Side-chain changes in a minibinder against UPF0301 protein KDL01_25515

The target was the UPF0301 protein KDL01_25515 from Actinomycetota.

Target sequence: MSDTELTGRLLVATPLLVDPNFDRTVVLVLDHDTDGTLGVVINRPTTVPVHEVLPAWSELAGPMPMVFQGGPVALDSALGLAELRALPRQGEDPDPLGWRRVHGDLGLVDLDLPPELLAAEISAFRVYAGYAGWSAGQLERELGQGAWYVVDAAPADAFTLSPEHSWRAVLRRQRGGLALLSTFPDDPELN

Starting binder sequence: SIRRYDYFGFKSYEDRLERIERYFRRLVKKDPELLRRFGEILKGRSEREARDIYEIIMKVLEDAQ

Modelled complex:
């Protein structure tokens, strides 16, 4: 079976991953292809308020209005993520100005756009300083080494209000499903 | 740093404004009232980008009359 599309999924650092840039992280994959992979760490808030760096965007940042550290690359640059209020209509409706789809209703934001031109279209927004990058083949090797667990993202994961709990919550969500399957009897002769 | 421009594809500030103008010229054909609302939202803003975008909106609206 060809590799499952990783864009829009989460990479959850396993205990084997001890690199301080990534231990206990949850990474949302923004782009994945043969040239490499781009992601952001979604569970590492900083103490820097959005209003100090992007004051026009601060009202959209919600109840946790700080910059998150998205990874070790380009820490002096920002990525904005936003979720659309509604899915684009079938095929012919263009994406909103200044928003570029990653997966489903989640996309990247043009932070140079006046936010008022986008504000009515989005329901969630977060700013990340820096990002995580993998060169060609690098993520695949790390997956083969057991460094990451790949899971589906829930809609709210990139905008978590409990980042200190994200790592366990994402893992527990997956393990709960497996645990439930293991508890159902499947031997009809015992009944 | 890898591919920051590739996510939006802008080569310069001027290129960004040209892409915004193209979007507004499509918008005015489909929903000129939305474009007028964007103009009202940006009217009088002091930030450079807001002023430049406002001027583009007013040009597009004027050309469409």
């Amino acid at each position: 079976m060809s590799d499952t599309e990783l864009t829009g999924r989460l990479l959850v650092a396993t205990p084997l991953l001890v690199d301080p840039n990534f231990d206990r992280t949850v990474v949302l994959v923004l782009d994945h292809d043969t040239d490499g992979t781009l992601g952001v760490v979604i569970n590492r808030p900083t103490t820097v308020p959005v209003h100090e760096v992007l004051p026009a965007w601060s009202e959209l940042a919600g109840p946790m209005p700080m910059v998150f550290q998205g990874g070790p690359v380009a820490l002096d640059s920002a990525l904005g993520l936003a979720e659309l209020r509604a899915l684009p209509r079938q095929g012919e409706d263009p994406d909103p100005l200044g928003w570029r789809r990653v997966h489903g209703d989640l996309g990247l934001v043009d932070l140079d756009l006046p936010p008022e031109l986008l504000a009515a279209e989005i329901s969630a927004f977060r700013v990340y300083a820096g990002y995580a990058g993998w060169s060609a083949g690098q993520l695949e090797r790390e997956l083969g080494q057991g460094a990451w667990y790949v899971v589906d993202a829930a809609p709210a994961d990139a905008f978590t209000l409990s980042p200190e709990h994200s790592w366990r919550a994402v893992l527990r969500r997956q393990r709960g499903g497996l645990a439930l399957l293991s508890t159902f009897p499947d031997d009809p002769e015992l009944n | 740093s890898i591919r920051r421009y590739d996510y939006f594809g802008f080569k310069s500030y001027e290129d960004r404004l040209e892409r915004i103008e193209r979007y507004f010229r499509r918008l005015v054909k489909k929903d000129p009232e939305l474009l007028r609302r964007f103009g009202e939202i940006l009217k009088g803003r002091s930030e450079r980008e807001a002023r430049d975008i406002y001027e583009i909106i007013m040009k597009v609206l004027e050309d469409a009359q």

All structures and effects on binding were computed, not measured.

Trial 1, R16L+I20W, was predicted to impair binding relative to the starting design, which served as the reference until a variant bettered it. In the binder's first helix, R16 had formed a salt bridge with target D110 and a hydrogen bond to the backbone of D112, while I20 lay against target L97. Leucine cannot make those polar bonds, and tryptophan may have been too bulky, but the variant could not be placed reliably on the target.

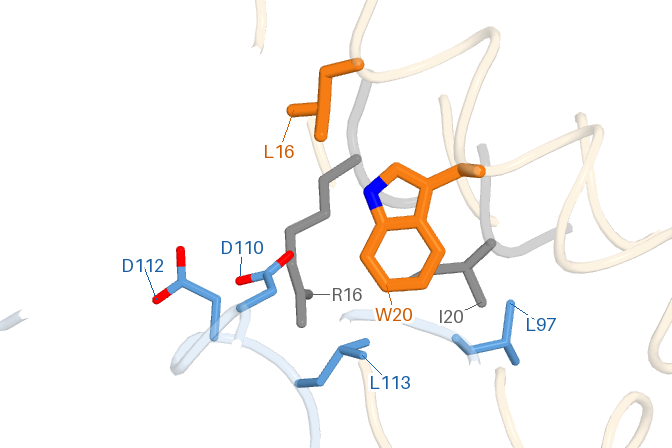
Binder changes R16L+I20W near target L97, D110 and D112, with old side chains in gray, new ones in orange and target residues in blue. These views use one predicted model apiece and draw its polar contacts as dashes; some don't hold up in repeat predictions, and the text doesn't count them.

In trial 2, F8Y+R16K was expected to hurt binding. The binder's F8, in the loop before the first helix, had touched target G98, L108, V109 and D110. Tyrosine adds a hydroxyl there, while lysine keeps the charge of R16 but loses its branched hydrogen-bonding group. With no dependable model of the complex, neither change could be singled out.

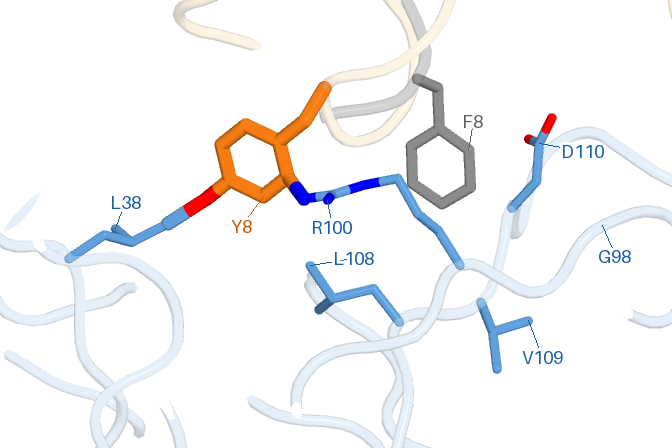
Binder change F8Y beside target G98, L108, V109 and D110.

Trial 3 introduced Y7E+F24I, which was predicted to impair binding. The ring of binder Y7 had rested on target L38 and L108, and F24, in the first helix, on target L97. A charge beside leucines and a smaller side chain at position 24 could both weaken hydrophobic packing, though the new arrangement was uncertain.

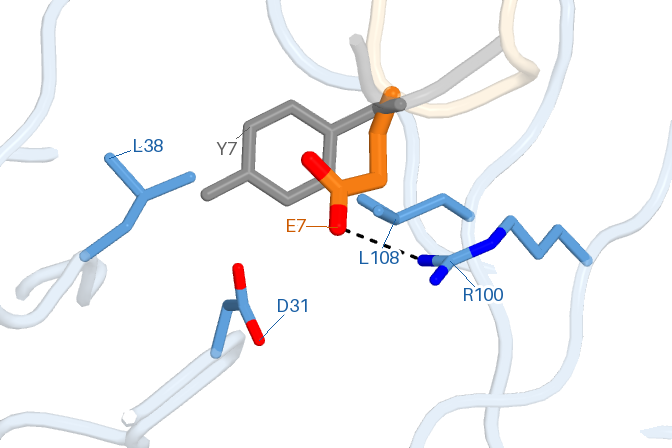
Binder change Y7E with target D31, L38, R100 and L108.

R16D+F24Y, in trial 4, was expected to hurt. Aspartate put a negative charge where the binder had faced target D110 and D112, and tyrosine added a hydroxyl near target L97. Repulsion was a plausible cause, but no trustworthy structure confirmed it.

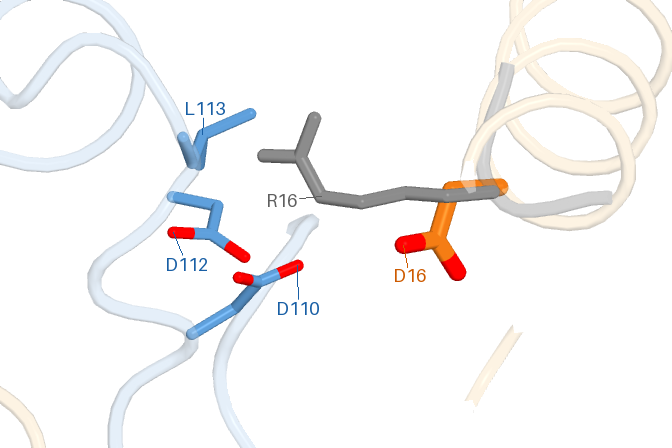
Binder change R16D, laid onto the earlier design's pose, near target D110 and D112.

Trial 5 made R16N alone, and it was predicted to impair binding. Asparagine is short and neutral, so it could not replace the salt bridge to target D110. Although its contacts were unresolved, this single change suggested that arginine's reach and charge suited the acidic loop.

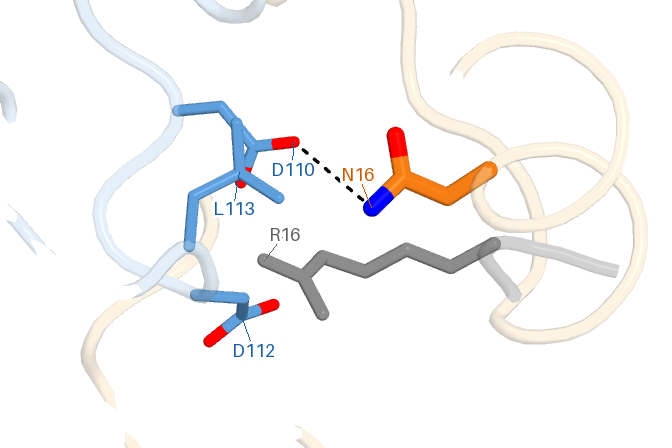
Binder change R16N beside target D110, D112 and L113.

In trial 6, R4A+F8H was expected to hurt binding. Binder R4 had only grazed target A74 and S77, whereas F8 had lain against a partly hydrophobic surface that included target L108 and V109. The more polar histidine may have fitted poorly there, but the binding geometry was unclear and the changes were not separated.

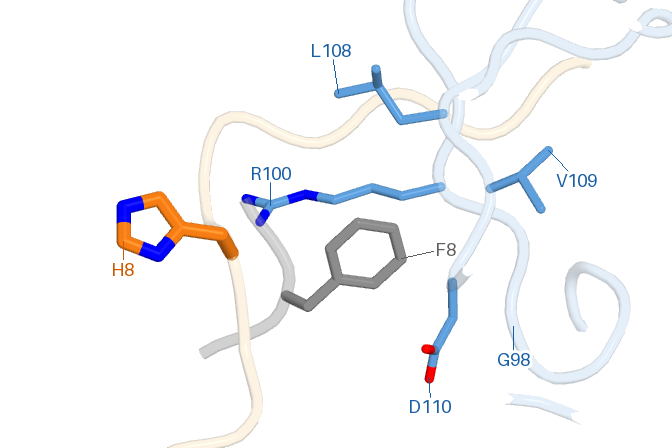
Binder change F8H, overlaid on the earlier design's pose, with target G98, L108 and V109.

The pair in trial 7, L42F+R45Y, was predicted to impair binding. L42, in the binder's second helix, had packed against target P114 and L117, and R45, in the following loop, had paired with target E116. Tyrosine removed that positive charge and phenylalanine may have crowded the site, though no reliable complex emerged.

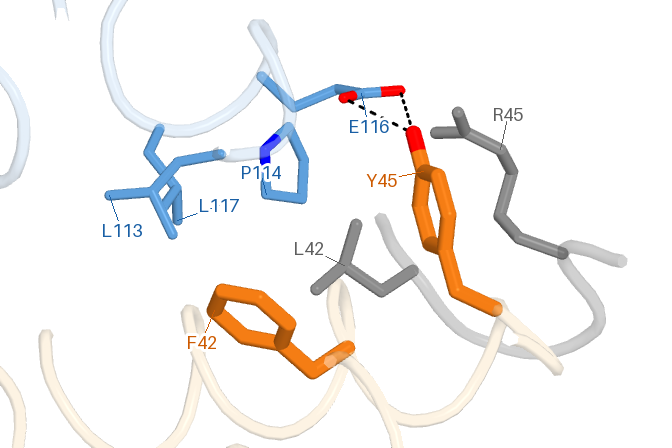
Binder changes L42F+R45Y near target P114, E116 and L117.

Trial 8, R4D+F38V, was expected to hurt. It reversed the charge at the lightly engaged binder position 4 and shortened F38, which had reached target L117 from the second helix. Valine may have fallen short of that leucine, but the variant's placement was in doubt.

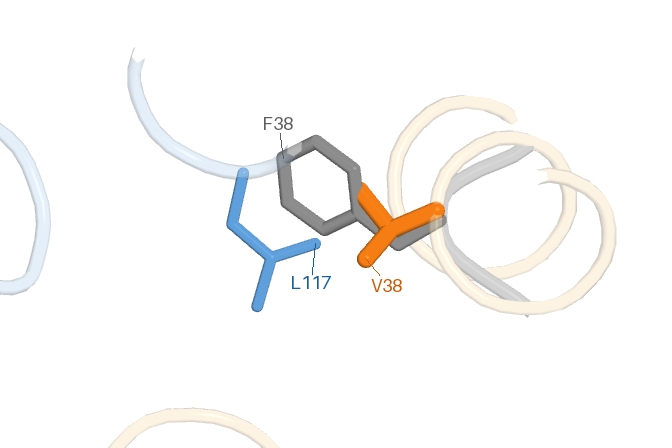
Binder change F38V, laid onto the earlier design's pose, beside target L117.

Y7I, tested alone in trial 9, was predicted to impair binding. Isoleucine is nonpolar, like the target's L38 and L108 that Y7 had touched, so hydrophobicity alone seemed insufficient here. The model was too uncertain to show why.

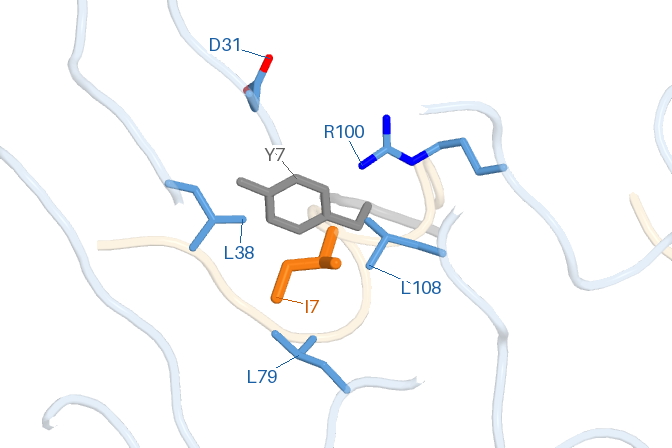
Binder change Y7I with target L38, L79, R100 and L108.

In trial 10, I2M was expected to hurt binding. I2, near the binder's amino terminus, had only brushed target Y131, and the more flexible methionine could not be located with confidence. The contacts did not explain this result.

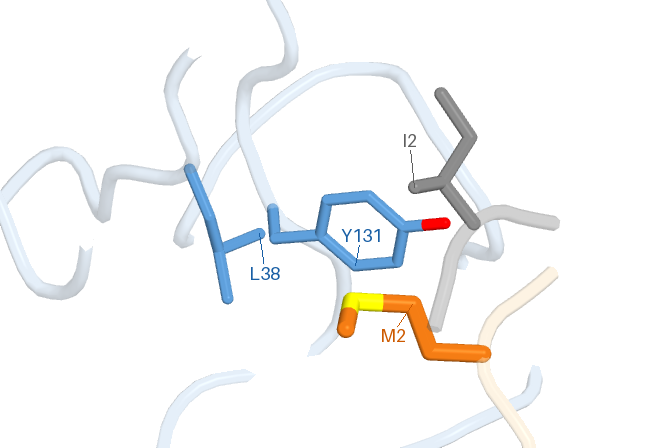
Binder change I2M near target L38 and Y131.

Trial 11 combined F10L+I53F and was predicted to impair binding. Binder loop residue F10 had made marginal contact with target D110, while I53, in the third helix, had sat against target P114. A larger ring at position 53 might have disturbed that fit, but no dependable structure was available to check.

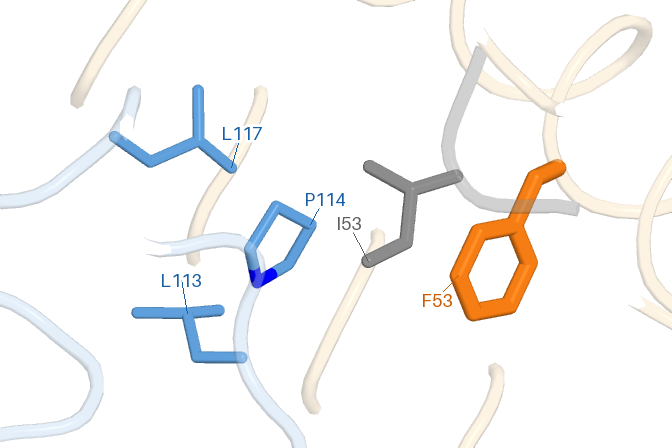
Binder change I53F beside target L113, P114 and L117.

Trial 12 combined Y7P+R19Y and was predicted to improve binding greatly. Binder P7 kept the backbone hydrogen bond to target R100 and the contact with L108, gave up L38, and gained V109 and D110. In the first helix, R19 had lacked a steady partner, whereas Y19 lay against target L97 and hydrogen-bonded to the backbone of G98.

The binder also shifted. Its I2 reached target S77 and A78, its R3 made a backbone-to-backbone hydrogen bond with target D76, and its F8 left target V109 and D110. Proline may have stiffened the loop in a useful shape while tyrosine anchored the helix, but neither change could be credited alone. Both were carried forward in the new reference.

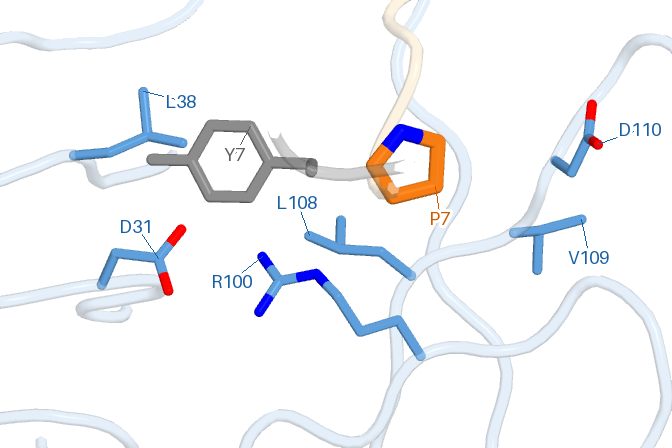
Binder change Y7P with target R100, L108, V109 and D110.

In trial 13, F8E+F38V was expected to hurt binding severely. Binder F8 had covered target G98, W99 and R100, but glutamate touched only R100, and V38 lost hold of target L117. The salt bridge from binder R45 to target E116 also disappeared, and binder D6 came close to the like-charged target D110. Losing aromatic packing at separate sites probably loosened the interface.

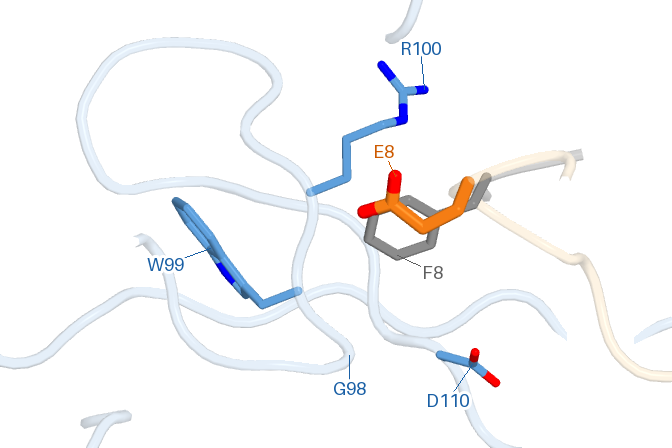
Binder change F8E near target G98, W99 and R100.

R45K, in trial 14, was predicted to leave binding essentially unchanged. Lysine preserved the salt bridge with target E116, suggesting that either positive side chain could serve. The reference kept R45.

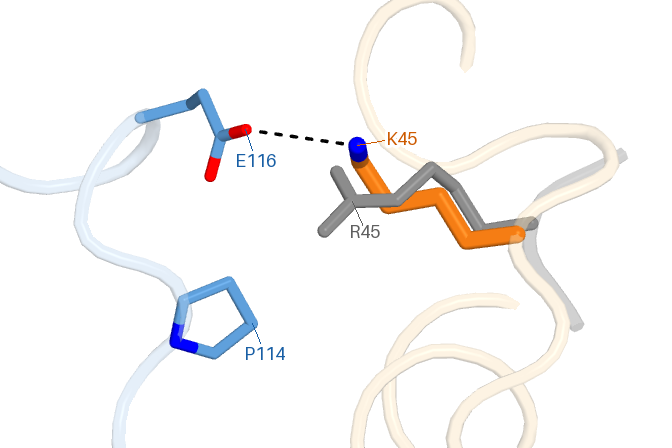
Binder change R45K beside target P114 and E116.

Trial 15, R3E+R4K, was predicted to impair binding. Binder R3 had formed a salt bridge with target D76 and backbone hydrogen bonds with D76 and A78. Binder R4 had touched target L54 and L111, bonded to the L111 backbone and paired with D112. Afterwards, E3 made only a backbone hydrogen bond to target Y131, and K4 scarcely met the target. Binder Y5 also lost its backbone bond to target A78, and new packing around target L108 apparently did not compensate. Charge reversal beside D76 may have dislodged the segment, although the lysine could also have contributed.

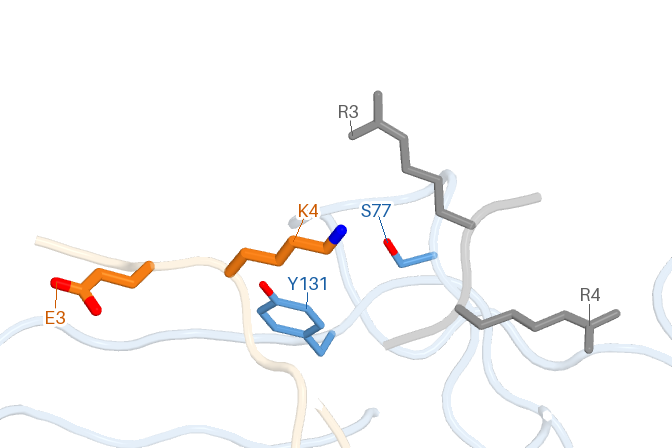
Binder changes R3E+R4K, with the old binder laid onto the new pose, near target S77 and Y131.

In trial 16, R26W was expected to help binding. R26, in the binder's first helix, had made no lasting contact, whereas tryptophan lay against target D93 and P94. Its broad ring probably offered a good packing surface for the proline, extending the interface along this target loop. The variant became the reference.

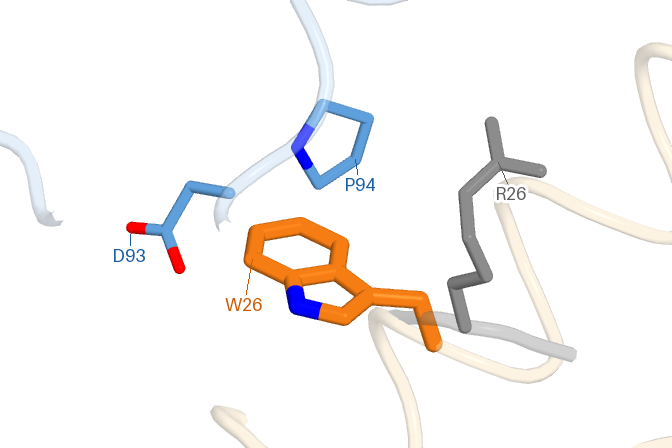
Binder change R26W beside target D93 and P94.

S12T+K30R, in trial 17, made little difference to predicted binding. Binder position 12 had no steady contact with either side chain, and R30 kept the salt bridge that K30 had made from the first helix to target D93. Elsewhere, binder F8 gained contact with target D110, while I2 left target L54 and R3 lost its salt bridge to target D76. Neither change was retained.

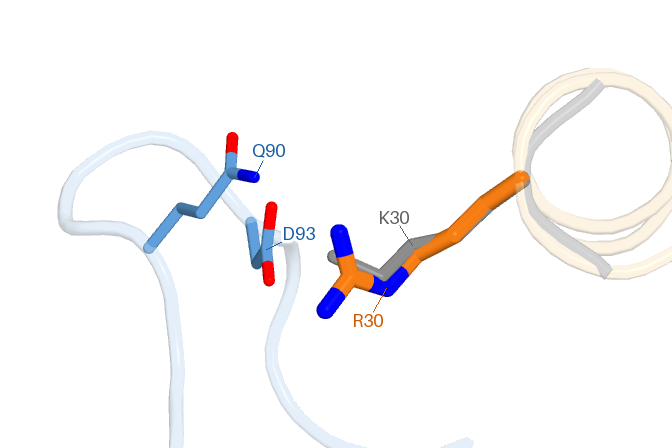
Binder change K30R near target Q90 and D93.

Trial 18 introduced P7L+K59E, which was predicted to impair binding greatly. Binder L7 kept the backbone bond to target R100 but met L79 instead of L108, V109 and D110, which binder F8 took over. Binder I2 lost contact with target L54, and R3 lost its packing and salt bridge with target D76. Position 59, in the third helix, had no steady contact before or after. Loss of the proline was therefore the likelier cause, though an effect of the charge reversal was not excluded.

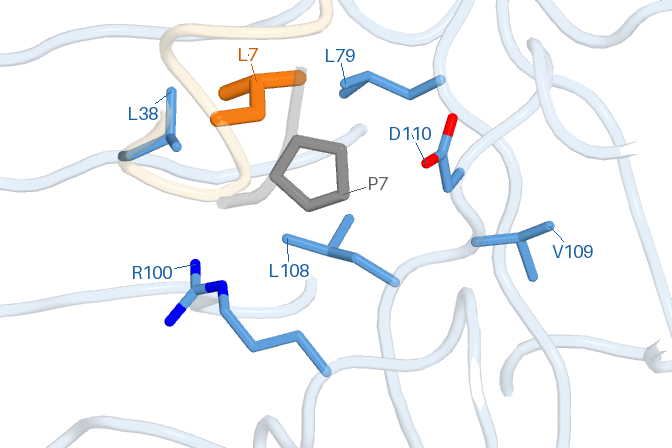
Binder change P7L with target L79, R100, L108, V109 and D110.

The best design overall was that of trial 16, carrying Y7P+R19Y+R26W. It was predicted to bind far better than the start, with a confidently modelled interface.

Final binder sequence: SIRRYDPFGFKSYEDRLEYIERYFRWLVKKDPELLRRFGEILKGRSEREARDIYEIIMKVLEDAQ

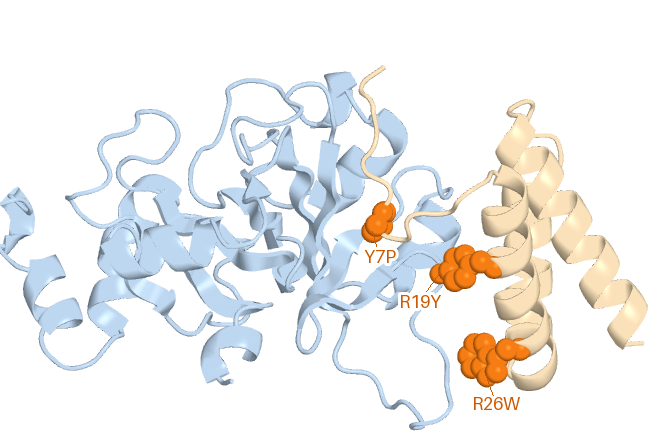
The whole final complex, with the target in pale blue, the binder in pale orange and side chains that differ from the start as orange spheres.

Against this target, the predictions favored an amino-terminal binder loop whose backbone at R3 and Y5 bonded to target D76 and A78. In that loop they favored isoleucine at 2, arginines at 3 and 4 facing target D76 and D112, proline at 7 against target L108 to D110, and phenylalanine at 8 against target G98 to R100. On the first helix they favored arginine at 16 for target D110 and D112, tyrosine at 19 (tested only together with P7), and tryptophan at 26 for target D93 and P94, with binder I20, Y23 and F24 gathered around target L97.

The favored design also kept hydrophobic F38, L42 and I53 on the target patch formed by P114 and L117, and either lysine or arginine served at binder positions 30 and 45, opposite target D93 and E116. The predictions went against variants that put acidic side chains opposite the target's acidic loops, replaced R16 or P7, stripped the rings from F8 and F38, or enlarged I20, L42 or I53, though most of that evidence came from paired changes.